Target, an XRE family transcriptional regulator from Deinococcus: MSVAIRLTLKEFLEAHHLRVSQVETTAREKLGLPLGKNTLYRMMSKDRIEKIDLVAVNSVLESLSELVGRDVQLGEILEFRRGERQ

Starting design, a 92-residue minibinder: QNVTITAIPSPELPNVYDAVIVRVDGRELTERRLPGADIMTIHVRVSRKAVDAVKRAFRETFPDGVDVDINVDFDEDSGDYDVYVQIAPKEN

This is the structural model for those sequences.
């Protein structure tokens, strides 16, 4: 069975009417966390994950939680697919 | 380099687009709006020589009521450039 993990950050942002600039600003200016636009755009474009930067993931989750006003879980920006892709 | 962008507007929401079709040197990408969204994020990978043409095309395609955010990142593995574009209606 082939396993694929995909970030669904793009869909999350679009569904919540959030711009990359809002996430970056919240992280850097409000929360003092490391995060940049290039990192965000790369995280939004990955179809398959081979490596993940946990510092970046933490910055994203904290920033999204601040923006939507609740704890955003990792499973809301991550998708796990079994055995269907080639 | 031949860059064409076709932006298909929403019939109901001003400055919101249902789809954006990007053509670069005969290659085509269509990005479609997620239902309920007003923001669209587009990613195209192009050669170095096409980067400026793609950036210009995106800035020229959308009216003043649309925010266009463009980020360019070099991909060392492919030797090409990732052009990321986010379009959104300006806030009132």
């Amino acid at each position: 069975m082939s396993v694929a993990i995909r970030l669904t950050l793009k869909e999350f942002l679009e569904a919540h009417h959030l711009r990359v600039s809002q996430v970056e600003t919240t992280a850097r200016e409000k929360l003092g966390l490391p995060l940049g636009k290039n990192t965000l755009y790369r995280m939004m474009s990955k179809d398959r994950i081979e490596k993940i930067d946990l510092v970046a993931v933490n910055s994203v989750l904290e920033s999204l939680s601040e923006l939507v006003g609740r704890d955003v879980q990792l499973g809301e920006i991550l998708e796990f697919r079994r055995g269907e892709r080639q | 380099q031949n860059v064409t962008i076709t932006a298909i507007p929403s019939p109901e929401l001003p400055n919101v687009y249902d789809a954006v079709i990007v053509r670069v040197d005969g290659r085509e990408l269509t990005e479609r709006r997620l239902p309920g969204a007003d923001i669209m994020t587009i990613h195209v990978r192009v050669s170095r020589k096409a980067v400026d043409a793609v950036k210009r095309a995106f800035r020229e395609t959308f009216p003043d009521g649309v925010d266009v955010d463009i980020n360019v990142d070099f991909d060392e593995d492919s030797g090409d450039y990732d052009v990321y574009v986010q379009i959104a209606p300006k806030e009132n």

The site took in helical target residues, including Lys10, Glu14, Val20, Lys37, Tyr41, Arg42 and Met44, and the loops carrying His17 to Arg19 and Ser45 to Asp47. The binder met it with strands 3 to 6 and the loop between strands 3 and 4. Nothing was measured at the bench, so every structure and outcome below is a computed prediction.

## Trial 1: N71V

The first mutation was N71V, on binder strand 5, and predicted binding improved. Asn71 had packed against the target's Lys37 and Tyr41 and hydrogen bonded to its Asn38. Valine gave up that bond but packed against all three. It favors strands and probably suited the aromatic ring and the hydrocarbon part of the lysine. N71V entered the working design.

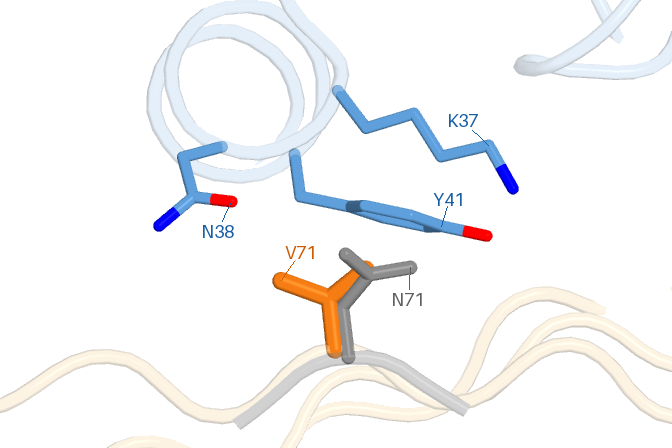
N71V beside target Lys37, Asn38 and Tyr41, with the old side chain gray, the new one orange and target residues blue. These views use one predicted model apiece and draw its polar contacts as dashes; only those that persist from model to model count as bonds in the text.

## Trial 2: D75N

According to the model, D75N on strand 5 left binding about the same. Binder Asp75 had no steady partner, and asparagine only grazed target Asp47. A salt bridge appeared between binder Arg45 and Asp47, but binder Asp82 also came near that acid, possibly offsetting it. The mutation was not kept.

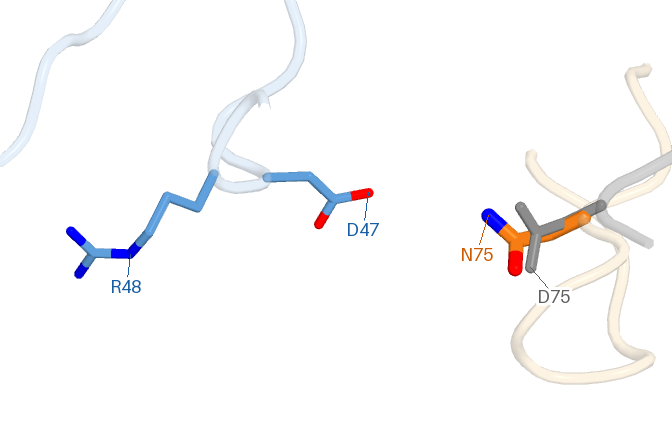
D75N with target Asp47 and Arg48.

## Trial 3: K90L

Against the working design, K90L likely tied on binding. The binder's loop residue Lys90 had only brushed target Arg19, and leucine found no lasting contact. Binder Pro89 lost its backbone hydrogen bond to Arg19 without an evident net cost. Lysine stayed.

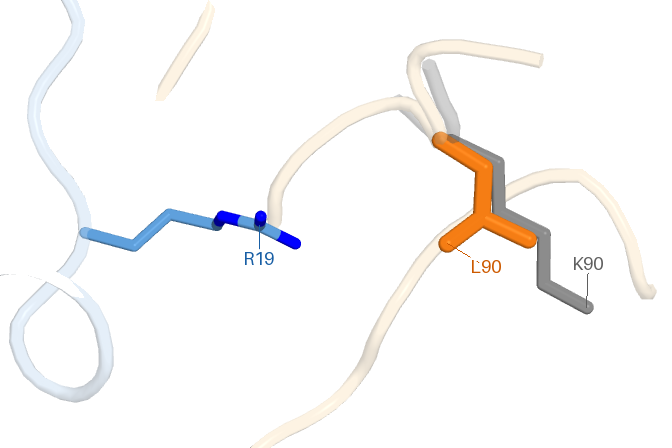
K90L near target Arg19.

## Trial 4: I39V

The model said I39V weakened the interface. From the binder loop before strand 4, Ile39 had packed against target His17, Leu18 and Arg19. Valine, a carbon shorter, made only glancing contact with them and with Glu14. The position seemed to need isoleucine's reach, and isoleucine was retained.

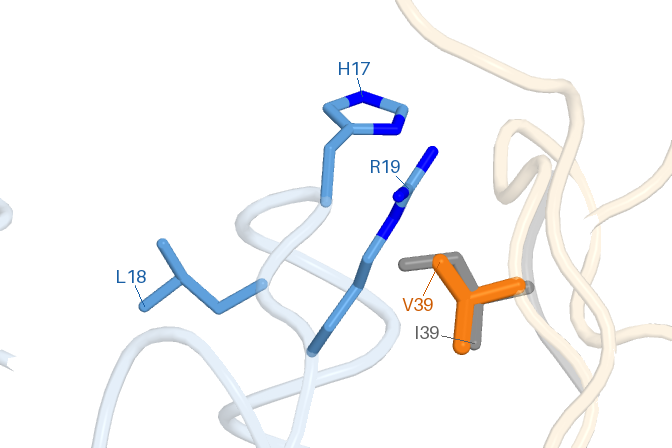
I39V against target His17, Leu18 and Arg19.

## Trial 5: M40V

Next came M40V on strand 4, and predicted binding declined. Both side chains made only marginal contact with target Glu14, so the direct contacts did not explain it. Binder Thr41 lost a backbone hydrogen bond to target Lys10 and binder Leu34 came off target Ala15, perhaps reflecting a small shift in seating. Met40 stayed.

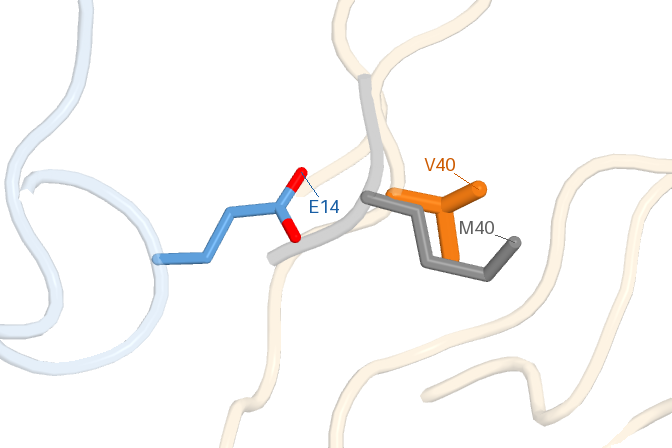
M40V beside target Glu14.

## Trial 6: Q86W

According to the model, Q86W on strand 6 sharply decreased binding. Binder Gln86 had hydrogen bonded to the backbone of target Val20 and packed against Val20 and target Tyr41. With tryptophan, the binder could not be placed reliably, so there were no new contacts to interpret. The rigid indole may have been too bulky for the spot, and it was dropped.

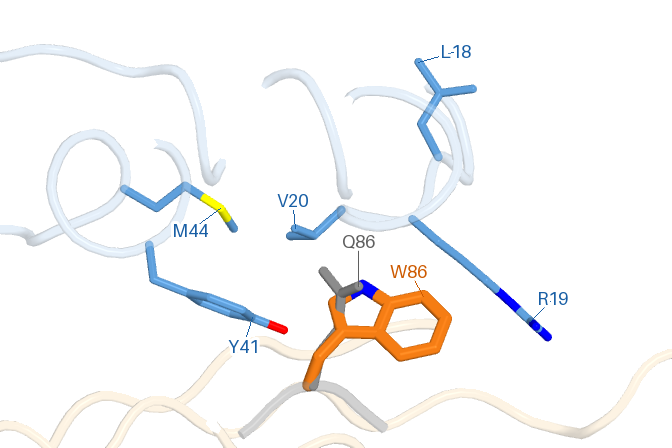
Q86W among target Leu18, Arg19, Val20, Tyr41 and Met44.

## Trial 7: V71H

Compared with the working design, V71H likely lost on binding. Histidine kept the packing on target Lys37, Asn38 and Tyr41 and restored a hydrogen bond to Asn38. However, binder Gln86 stopped packing on target Val20 and Tyr41, so the ring may have disturbed the neighboring strand. Valine had now outranked both polar residues tried here, and it remained.

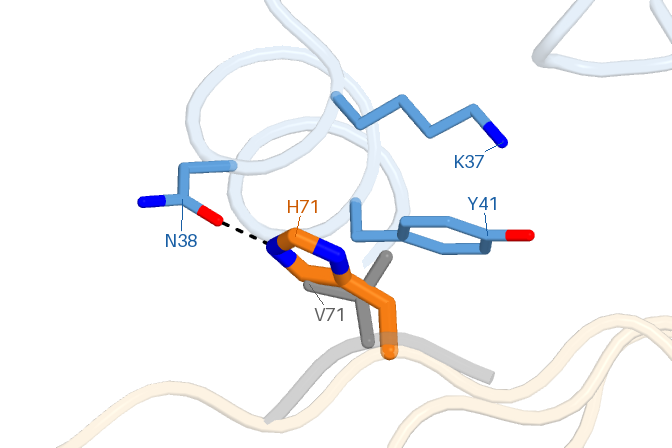
V71H with target Lys37, Asn38 and Tyr41.

## Trial 8: D18E

The model said D18E on binder strand 2 left the interface intact. Neither acid made steady contact with the target, so a longer side chain with the same charge had little to act on. The working design was unchanged.

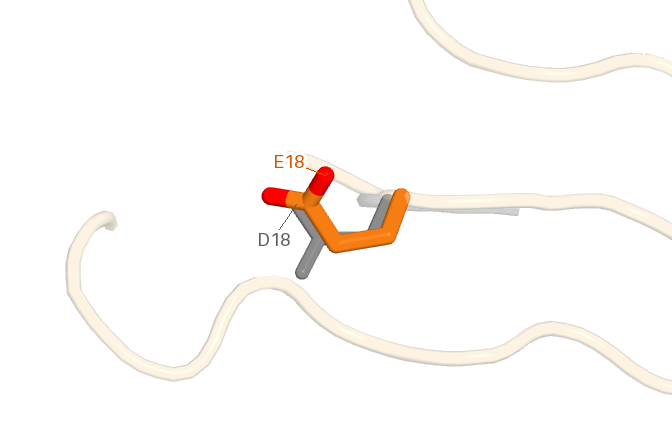
D18E, with no target residue close enough to be drawn.

## Trial 9: D67Y

Strand 5 was changed by D67Y, with no net effect on predicted binding. Binder Asp67 had packed on target Arg19 and formed a salt bridge with it. Tyrosine kept the packing and traded the bridge for a hydrogen bond to target Ser21. That looked like an even exchange, and Asp67 stayed.

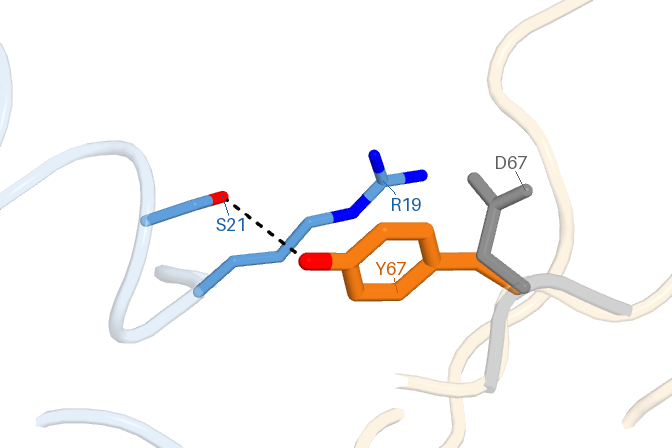
D67Y with target Arg19 and Ser21.

## Trial 10: T41Y

According to the model, T41Y on strand 4 increased binding. Binder Thr41 had packed on the target's Lys10, Tyr41 and Met44 and hydrogen bonded to Lys10 and Glu14. Tyrosine kept that packing and a backbone bond to Glu14, extended the packing to Leu13, Glu14 and Val20, and hydrogen bonded to the backbone of Leu18 and Val20.

The ring probably filled a largely nonpolar hollow that threonine could not, with its hydroxyl satisfying backbone groups at the far end. Along the strand, binder His43 gained a hydrogen bond to the backbone of target Lys46, and binder Arg45 paired with target Asp47. T41Y joined N71V in the working design.

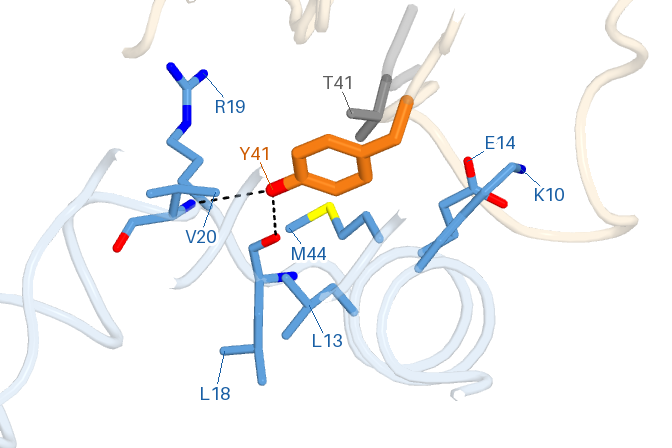
T41Y among target Lys10, Leu13, Glu14, Leu18, Arg19, Val20 and Met44.

## Trial 11: L34H

Against the working design, L34H likely lost on binding by a wide margin. The binder's loop residue Leu34 had lain against target Glu14 and Ala15, while histidine held only Glu14. Binder Tyr41 also lost its backbone bond to Glu14. A polar ring was probably a poor cover for alanine's methyl group, and leucine stayed.

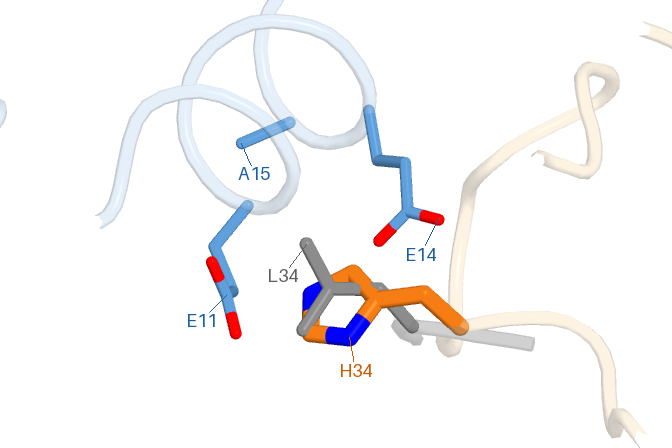
L34H beside target Glu11, Glu14 and Ala15.

## Trial 12: Q86R

The model said Q86R greatly weakened the interface. Arginine lost binder Gln86's hydrogen bond to the target's Val20 backbone and its packing on target Tyr41, and it put a positive charge beside target Arg19. Repulsion may have added to the cost, but since neutral tryptophan also fared badly, fit was the likelier shared problem. Gln86 was retained.

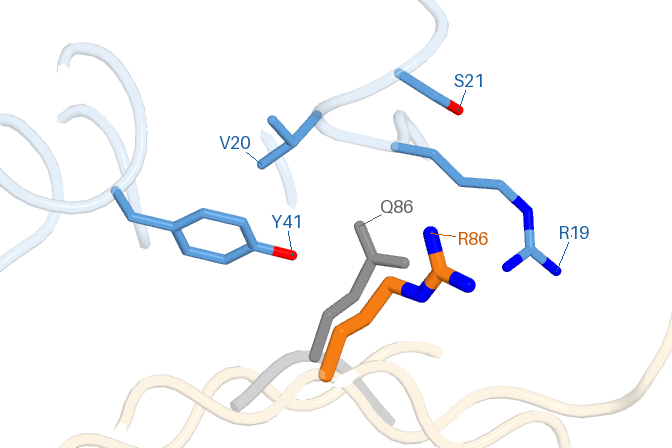
Q86R with target Arg19, Val20, Ser21 and Tyr41.

## Trial 13: P89E

The next mutation was P89E on strand 6, and predicted binding fell. Both residues made a backbone hydrogen bond to target Arg19, so the local contact offered no explanation. Farther off, binder Glu31 lost its salt bridges to target Lys10 and Lys46, while binder Arg32 paired with target Glu14 and came near Lys10. Proline's rigidity may have helped hold the arrangement, and it stayed.

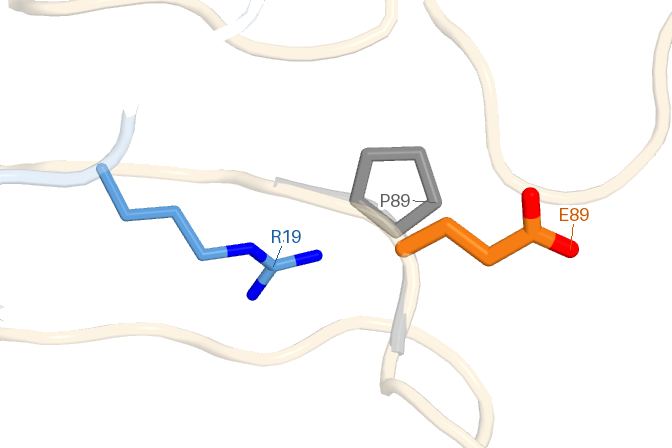
P89E beside target Arg19.

## Trial 14: A88I

According to the model, A88I on strand 6 decreased binding substantially. Binder Ala88 had only skimmed target Arg19, whereas isoleucine packed against it. Yet binder Glu31 again lost its lysine partners as binder Arg32 moved in. The added bulk may have shifted the binder, costing more than the new contact was worth. Alanine was kept.

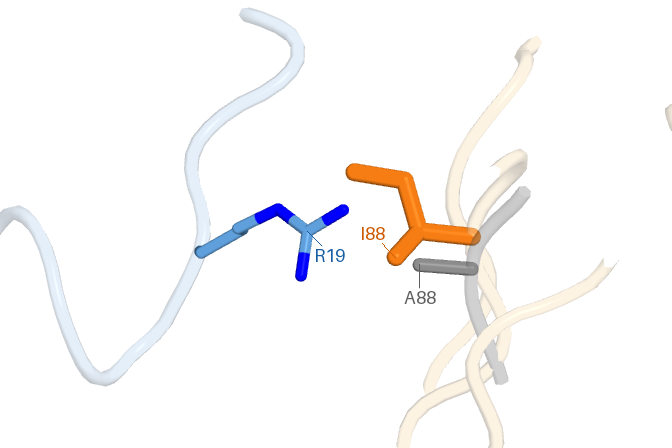
A88I against target Arg19.

## Trial 15: E31T

Compared with the working design, E31T on strand 3 likely lost on binding. Binder Glu31 had bridged target Lys10 and Lys46, though it sat close to the like-charged Glu14. Short, neutral threonine made no steady contact, and several polar links from binder strand 4 disappeared. The lysine attraction apparently outweighed the repulsion, and glutamate stayed.

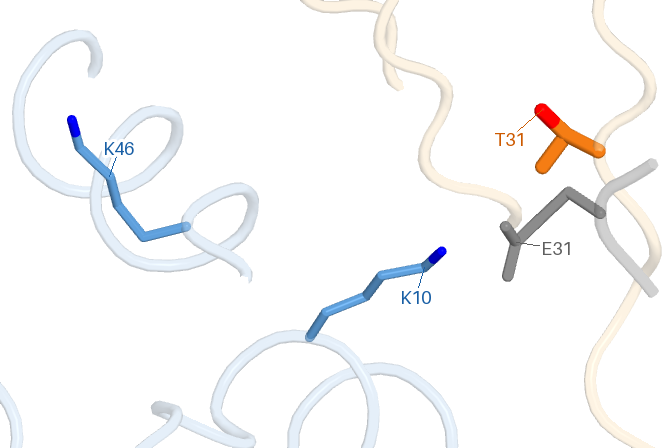
E31T with target Lys10 and Lys46.

## Trial 16: I39H

The model said I39H weakened the interface severely. Histidine packed on target Glu14 and His17 and hydrogen bonded to the backbone of target Leu18, but gave up isoleucine's packing on Leu18 and Arg19. Binder Asp38 switched from target His17 to Arg19. The new polar contacts seemed a poor substitute for a close nonpolar fit, so Ile39 remained.

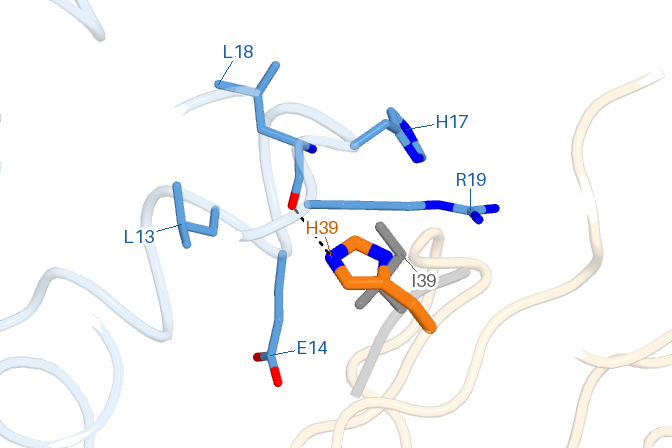
I39H among target Leu13, Glu14, His17, Leu18 and Arg19.

## Trial 17: Y84E

Strand 6 was changed by Y84E, and a large drop in predicted binding followed. Binder Tyr84 had spread across the target's Tyr41, Arg42 and Ser45. Glutamate reached only that tyrosine and formed no salt bridge with Arg42, despite the complementary charge. The broad aromatic face was probably what counted, and Tyr84 stayed.

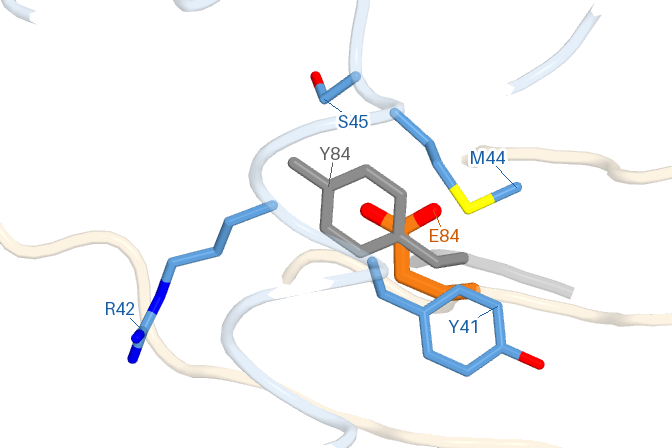
Y84E with target Tyr41, Arg42, Met44 and Ser45.

## Trial 18: Q86Y

According to the model, Q86Y greatly decreased binding. Tyrosine packed on target Arg19 but lost glutamine's contacts with the target's Val20 backbone and Tyr41. Binder Ile39 also came away from target Leu18 and Arg19. Every replacement tried here was larger than glutamine, suggesting a tight space suited to its slim amide. Gln86 was kept.

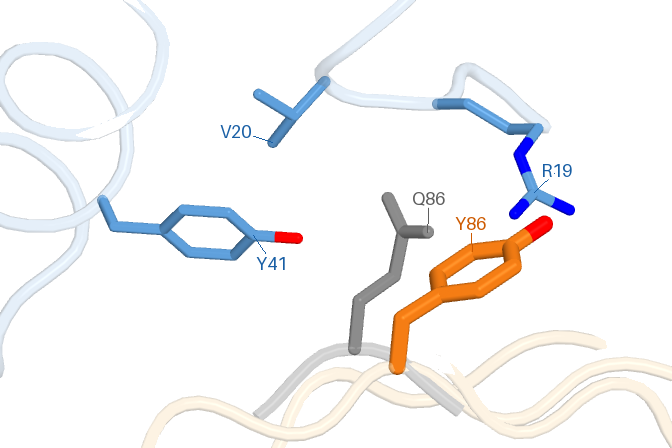
Q86Y with target Arg19, Val20 and Tyr41.

## Trial 19: I39Q

Against the working design, I39Q likely lost heavily on binding. Glutamine hydrogen bonded to the backbone of target Leu13 and Leu18 and packed on Glu14, but abandoned isoleucine's packing along His17 to Arg19. Binder Tyr41 also lost its bond to the target's Val20 backbone. As with histidine, hydrogen bonds apparently could not replace the nonpolar fit, and isoleucine stayed.

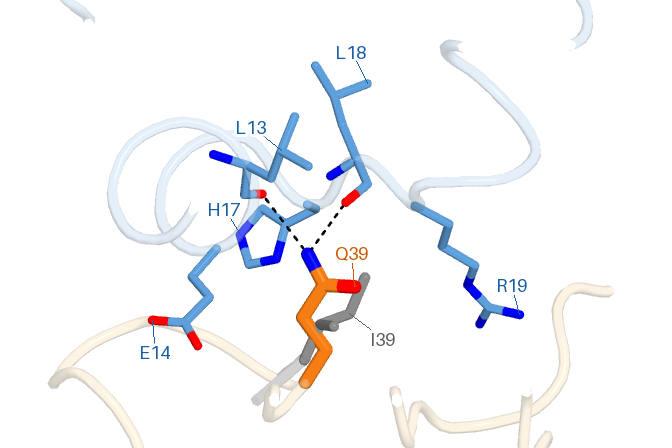
I39Q among target Leu13, Glu14, His17, Leu18 and Arg19.

## The final design and what the target wants

The best design carried N71V and T41Y. Its predicted binding was far better than that of the start, and its interface was modelled with confidence.

Final sequence: QNVTITAIPSPELPNVYDAVIVRVDGRELTERRLPGADIMYIHVRVSRKAVDAVKRAFRETFPDGVDVDIVVDFDEDSGDYDVYVQIAPKEN

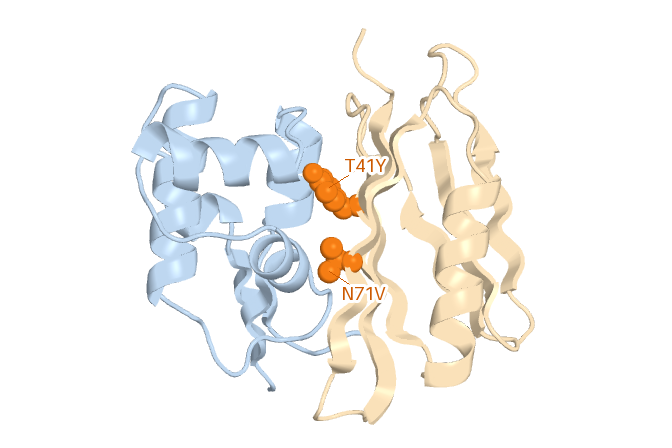
The whole final complex, with the target pale blue, the binder pale orange and the side chains that differ from the start as orange spheres.

The predictions favored tyrosine at binder position 41, packing among target Leu13, Val20 and Met44 while bonding to the target backbone. Around the target's own Tyr41, they favored a compact nonpolar valine at binder position 71, an aromatic ring at 84 and glutamine at 86, which also reached the Val20 backbone. In the binder loop, they preferred leucine at 34 over target Ala15 and isoleucine at 39 against target His17 to Arg19. Glutamate at binder position 31 suited target Lys10 and Lys46.

Binder positions 18, 67, 75 and 90 tolerated the single substitution tried at each. Asp69 and Asp73 of the binder paired with target Lys37 and Arg42, but their importance went untested.

The predictions argued against extra bulk at binder positions 86 and 88, a shorter side chain at 39, and replacing Met40 with valine or Pro89 with glutamate. They also disfavored the polar replacements tried at 34, 39, 71 and 84, even where these added hydrogen bonds.